User: The target is bacterial 3-dehydro-L-gulonate-6-phosphate decarboxylase: MSRPLLQLALDHTSLQAAQRDVATLADHVDIVEAGTILCLTEGLNAVRALREQCPDKIIVADWKVADAGETLAEQAFGAGANWMTIICAAPLATVERGHEVALRRGGEIQMELFGHWTLDDARAWHHIGVKQAIYHRGRDAQASGQQWDEADLAKMKALSDIGLQLSITGGITPRRPAAV

The starting minibinder is: MEEKEFDDLDEFLEELKKLKITSIPGGGIEVNGEDYVGSEIPLSLKEENGKKYVVVYVEDKKYVLKTKSFKELEELFKRLSEYLDEIEEEEKKR

Co-folded model of the target and the binder:
């Protein structure tokens, strides 16, 4: 269990265009993500259509939920998503309600760590039963040329020590030789 | 942020392979001798003005492949999947 998963993130503004690309690309990837832009444009149908097109793939509803966790989780998982994102700014109650739906429907919540959050928040999410977090560098940080610094690596390690499985947005992070 | 554009699939893949991505037991990525939980490798497929391109961010760089055909796009994802299989096989030998 050491193979990295390959994720196709669909940031199209048209479901028809996204599905055209997915028709052959899905055979080569593990995860198909209905991106936020696609979902805002096409609504719930983005998730439903991709699930129908890709019955055997992990489907992500990248909804960045901030409120109404039960209602939105019922919609996302009911449409066929395996995973739904909740942004770290959401109240813990929102996370708890979304996670309860995930348990009933066999899905998972991914906490998207965009903005302000603390390790105490992360411990609370883990205590609720959330298994996944997405460490995020934001588009503005990427544009400014910021690299993963020592503080970022320390935060990622602390999250992992809490027990959260991390996904890393902002790209691939190369292994550096260990100082010996 | 440094941007590198490619219009040749082989050059794009060779540049990505130089990154020496590894995985560790438990699904982690090792950076500077430190372990942390593993990640997915996200490739963004974008279409602007009828043109398709693939974007991958690597540390402080933006790698962009401008695809010339849908066959090239499919080949990219197929070869990336095969490369990840090779990484897994290398890790099993440790």
């Amino acid at each position: 269990m050491s193979r990295p998963l390959l994720q196709l993130a669909l940031d199209h503004t048209s479901l028809q265009a996204a599905q055209r690309d997915v028709a052959t690309l899905a055979d080569h990837v593990d995860i198909v993500e209905a991106g936020t832009i696609l979902c805002l444009t096409e609504g719930l149908n983005a998730v439903r259509a991709l699930r129908e097109q890709c019955p055997d793939k992990i489907i992500v509803a990248d909804w960045k939920v901030a409120d109404a966790g039960e209602t939105l989780a019922e919609q996302a998982f009911g449409a066929g998503a395996n995973w739904m994102t909740i942004i770290c700014a959401a109240p813990l109650a929102t996370v708890e309600r979304g996670h309860e739906v995930a348990l009933r429907r066999g899905g998972e919540i991914q906490m998207e760590l965009f903005g302000h959050w603390t390790l105490d928040d992360a411990r609370a999410w883990h205590h609720i039963g959330v298994k996944q977090a997405i460490y995020h560098r934001g588009r503005d940080a990427q544009a400014s040329g910021q690299q993963w610094d020592e503080a970022d690596l320390a935060k990622m390690k602390a999250l992992s020590d809490i027990g959260l499985q991390l996904s890393i947005t902002g790209g691939i992070t190369p292994r550096r030789p260990a100082a010996v | 942020m440094e941007e590198k554009e490619f219009d040749d699939l082989d050059e794009f893949l060779e540049e990505l392979k130089k990154l020496k991505i590894t995985s560790i037991p438990g699904g982690g990525i090792e950076v500077n001798g430190e372990d942390y939980v593993g990640s997915e490798i996200p490739l963004s497929l974008k279409e602007e003005n009828g043109k398709k391109y693939v974007v991958v961010y690597v540390e402080d760089k933006k790698y962009v492949l401008k695809t010339k055909s849908f066959k090239e796009l499919e080949e990219l994802f197929k070869r990336l999947s095969e490369y990840l299989d090779e990484i897994e096989e290398e890790e099993k030998k440790r």

Model: All structures and binding outcomes here are computed predictions, and none has been measured.

User: What's the likely effect of E30D on the binder?

Model: Likely no real change. In a binder loop, E30 only grazes target R175, and the shorter D30 has no lasting contact, so little seems to be at stake. The parent, meaning the best design so far, stays.

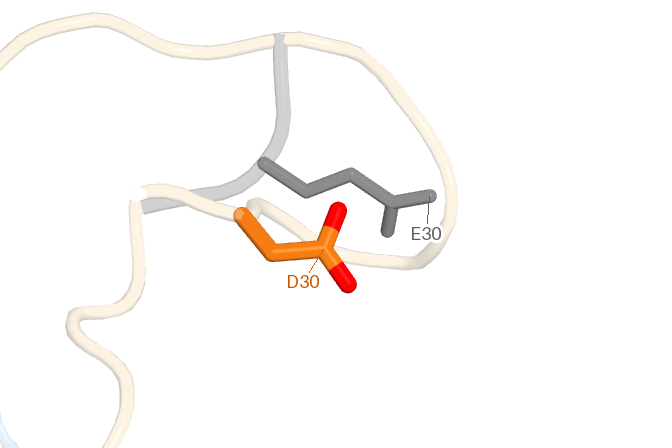
E30D, with no target residue near enough to draw; close-ups show old side chains in gray, new ones in orange and target residues in blue. Only one of the repeated predictions is pictured each time, with dashes for its possible hydrogen bonds; the text goes by what most predictions agree on, which may be fewer bonds.

User: With L84P, is binding tightened or loosened?

Model: Loosened, by the look of it. L84, in the binder's second helix, rests against target R3 and L6, while the variant cannot be placed reliably. Proline may both remove that packing and disturb the helix.

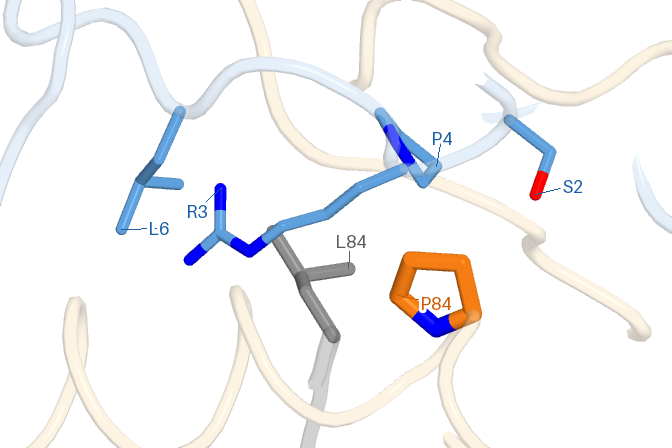
L84P, overlaid on the parent's pose near target R3, P4 and L6.

User: Is L84E an improvement or a regression over the parent?

Model: A predicted regression, again with no dependable pose. Glutamate suits helices and could pair with target R3, so the two results together suggest that leucine's hydrophobic packing matters. L84 stays.

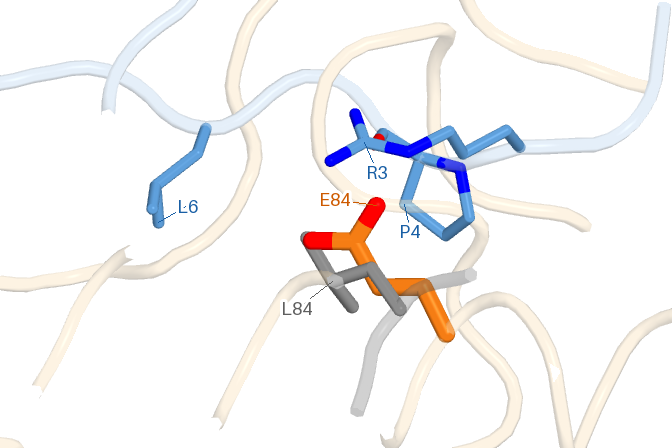
L84E, overlaid on the parent's pose near target R3, P4 and L6.

User: How does binding shift, if at all, with F77W?

Model: It is predicted to shift downward. F77, on the same helix, sits among target L8, L25 and V29. The variant's placement is uncertain, perhaps because tryptophan is too bulky for that hydrophobic patch.

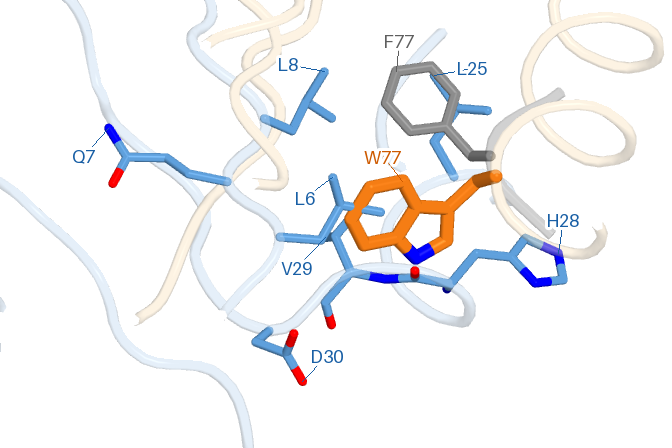
F77W, overlaid on the parent's pose near target L8, L25 and V29.

User: Can I order S23K+V31F+G38V without worrying about losing binding?

Model: No, binding likely drops. In the parent's loops, S23 hydrogen-bonds to the backbone of target S2, V31 leans on target L153, and G38 skims target L166 and S167. No convincing pose emerges for the variant, and no single mutation can be blamed.

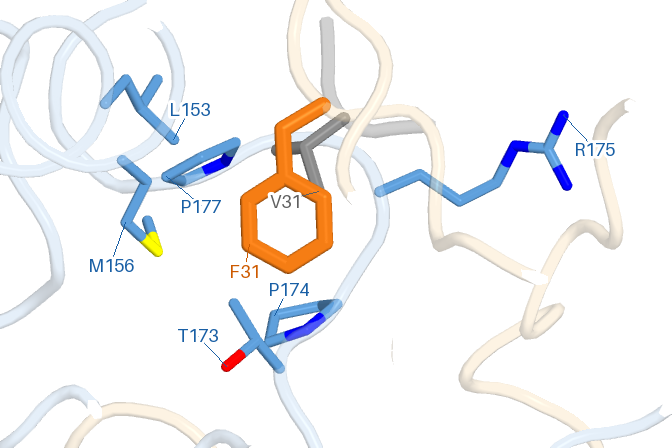
V31F, with target L153, M156 and P174.

User: What's the likely effect of F70Q?

Model: Likely a gain in binding. F70, in the second helix, lies against target D21 and T24. Q70 hydrogen-bonds to both and still nestles against T24. An amide probably suits these polar neighbors better than a phenyl ring, and this variant becomes the parent.

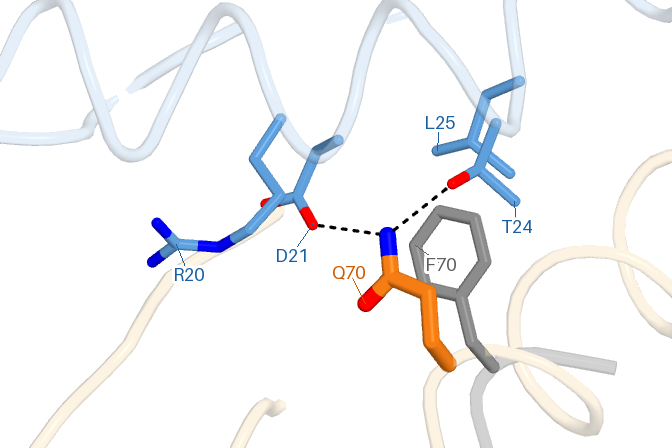
F70Q, with target R20, D21, T24 and L25.

User: Does V55I tighten or loosen binding?

Model: It appears to tighten it. Neither side chain at this third-strand position holds a steady target contact, and binder E59 loses a backbone hydrogen bond to target R137. The contacts don't explain the gain, but I55 is carried forward.

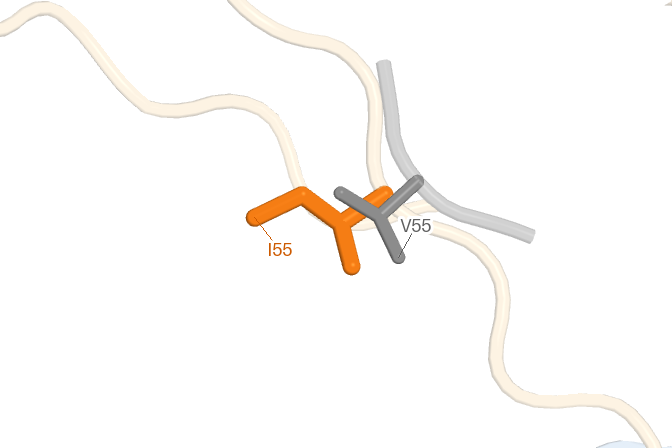
V55I, with no target residue near enough to draw.

User: Is Q70E+K78L+E88I an improvement or a regression?

Model: A regression, as modelled. Along the second helix, L78 keeps the contact with target H28, and I88 the one with target R3. E70, however, trades glutamine's hydrogen bonds for a negative charge beside target D21. Repulsion is a plausible cause, though this step doesn't isolate it. The parent stands.

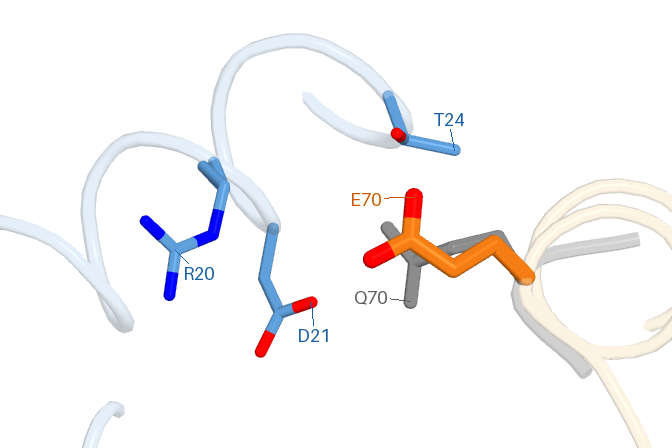
Q70E, with target R20, D21 and T24.

User: How does binding shift with P42I+T67I+E88Y?

Model: Upward, in the prediction. In the binder's second strand, P42 only brushes target Q7 and I168, whereas I42 settles against Q7. Loop position 67 makes no steady contact either way. Y88 extends the contact with target R3 to M1 and S2.

Isoleucine suits a strand better than proline, and tyrosine offers a broad surface, but the pose also moves and the credit can't be divided. All three join the parent.

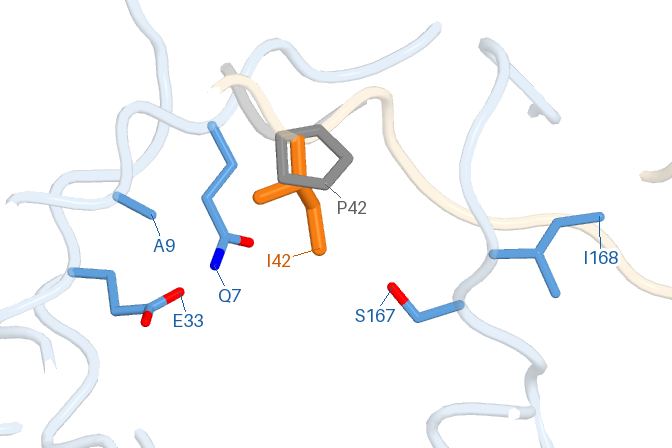
P42I, with target Q7, A9 and I168.

User: Can I order F77M without risking binding?

Model: No, binding likely drops sharply. M77 keeps target L25 but exchanges L8 and V29 for L6 and H28. The pose moves, and binder L73 and E74 lose their packing against target D21 and H28, respectively. Since tryptophan also fares worse, the patch seems to favor phenylalanine's size and shape. F77 stays.

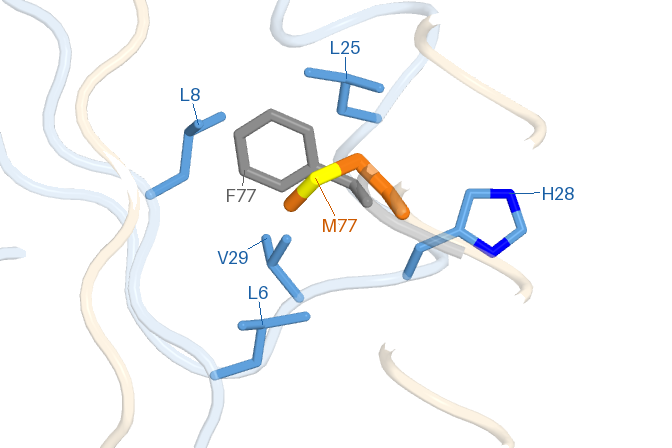
F77M, with target L6, L8, L25, H28 and V29.

User: What's the likely effect of G26E?

Model: Likely little change. This loop position has no stable target contact with either residue, so the added charge apparently finds no partner. The mutation isn't kept.

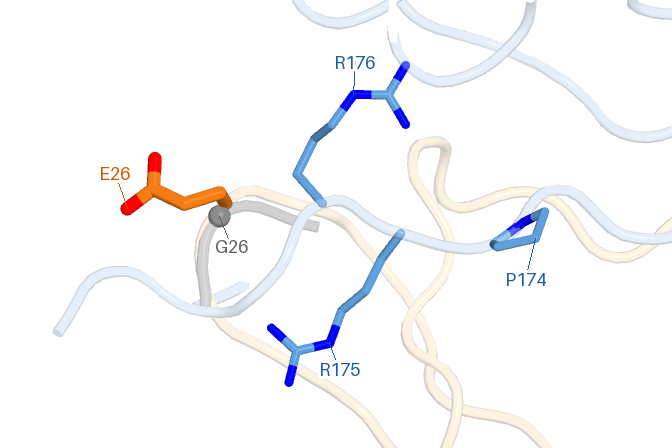
G26E, with target P174, R175 and R176.

User: With G26W+V37Q+V58N, is binding tightened or loosened?

Model: Seemingly neither. W26 just reaches target L153, M156 and K157, while Q37 gives up valine's contacts with target S160, Q165 and R175. In the third strand, N58 hydrogen-bonds to the target backbone at G170 and I172, where V58 has no steady contact. Gains and losses may cancel, and the parent remains.

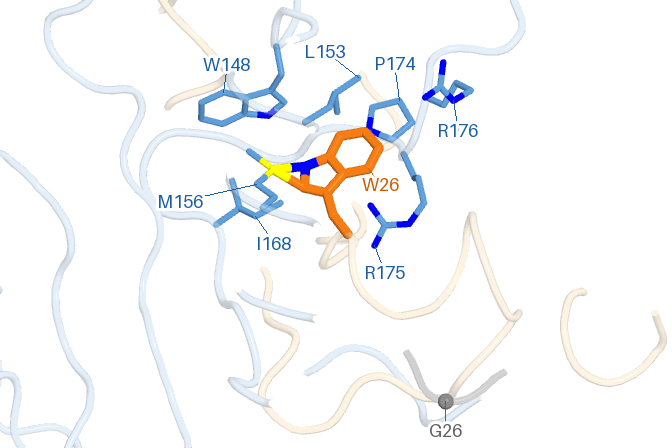
G26W, with target L153, M156 and R175.

User: Is Y36L an improvement or a regression?

Model: Neither; it is predicted to perform on par. Y36, in a loop, hardly meets target R175, while L36 tucks against target M156 and I168. That hydrophobic contact looks suitable yet brings no clear benefit, so Y36 stays.

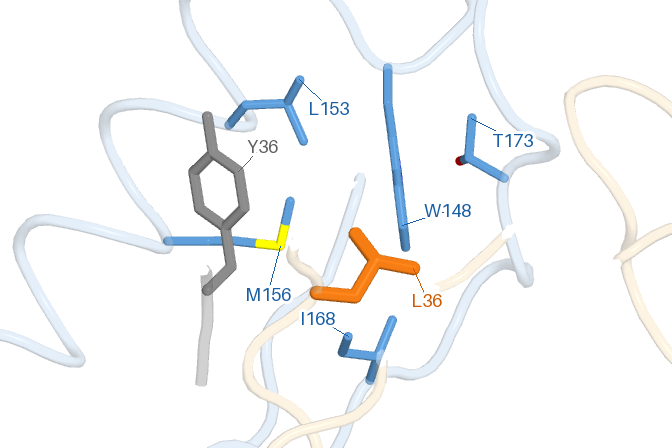
Y36L, with target L153, M156 and I168.

User: How does binding shift with S39K?

Model: It is expected to shift upward. Just before the second strand, S39 only skims target L5 and L166. K39 forms backbone hydrogen bonds with both, hydrogen-bonds to target Q132 and S167, and lies along Q132 and Q165. The pose adjusts, bringing binder I29 against target L153 and M156. Lysine's reach probably helps secure the strand pairing, and it enters the parent.

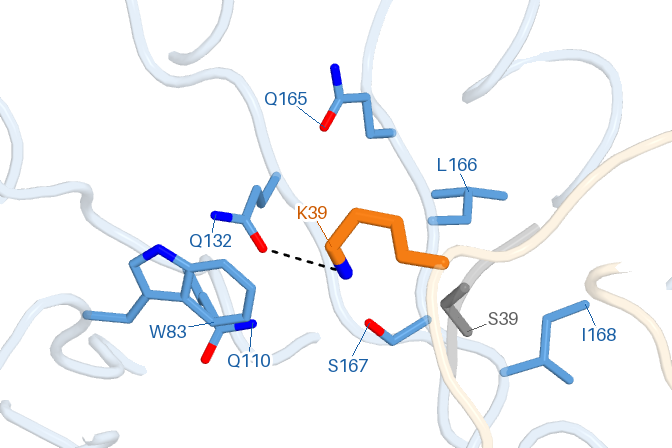
S39K, with target Q132, Q165, L166 and S167.

User: Can I order G38S without worrying about losing binding?

Model: Yes, predicted binding holds steady. G38 has only a glancing loop contact with target L166, while S38 rests on target I168 and hydrogen-bonds to its backbone. The new contacts yield no evident gain, so it isn't adopted.

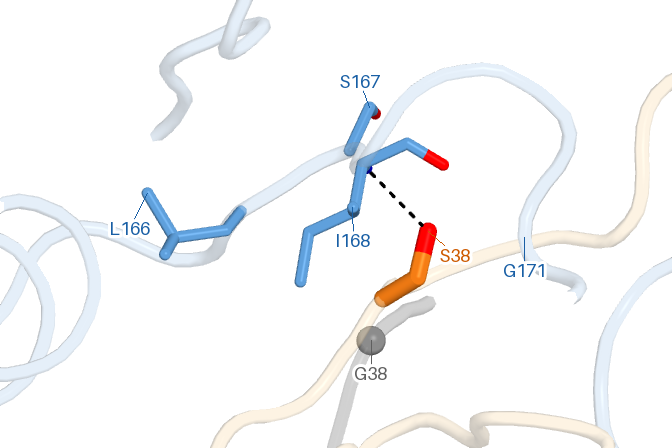
G38S, with target L166, S167 and I168.

User: Which design is best overall, and what does this target want?

Model: The best carries S39K+P42I+V55I+T67I+F70Q+E88Y and is predicted to bind far better than the start, with a confidently modelled interface: MEEKEFDDLDEFLEELKKLKITSIPGGGIEVNGEDYVGKEIILSLKEENGKKYVIVYVEDKKYVLKIKSQKELEELFKRLSEYLDEIYEEEKKR

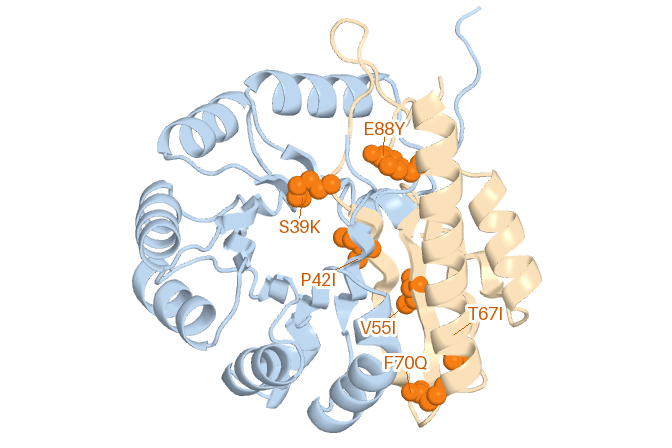
The final complex, with the target pale blue, the binder pale orange and side chains that differ from the start as orange spheres.

The predictions favor a binder strand whose backbone pairs with the target's stretch from L5 to D11, through binder K39, I41, L43 and L45. Position 39 does well with a long side chain that can hydrogen-bond to target Q132 and S167. Nearby, hydrophobic binder L19, I21, V56 and V58 cover target I172, though those contacts are largely untested.

On the binder's second helix, they favor a neutral hydrogen-bonding residue at 70 for target D21 and T24, phenylalanine at 77 for target L8, L25 and V29, and leucine at 84 beside target R3, which also forms a salt bridge with binder D85. I42, I67 and Y88 are supported only as a group, and I55 helps for reasons unexplained.

They argue against tryptophan or methionine at 77, proline or glutamate at 84, and, more tentatively, a negative charge at 70. Extra loop contacts alone, as at 36 and 38, need not improve predicted binding.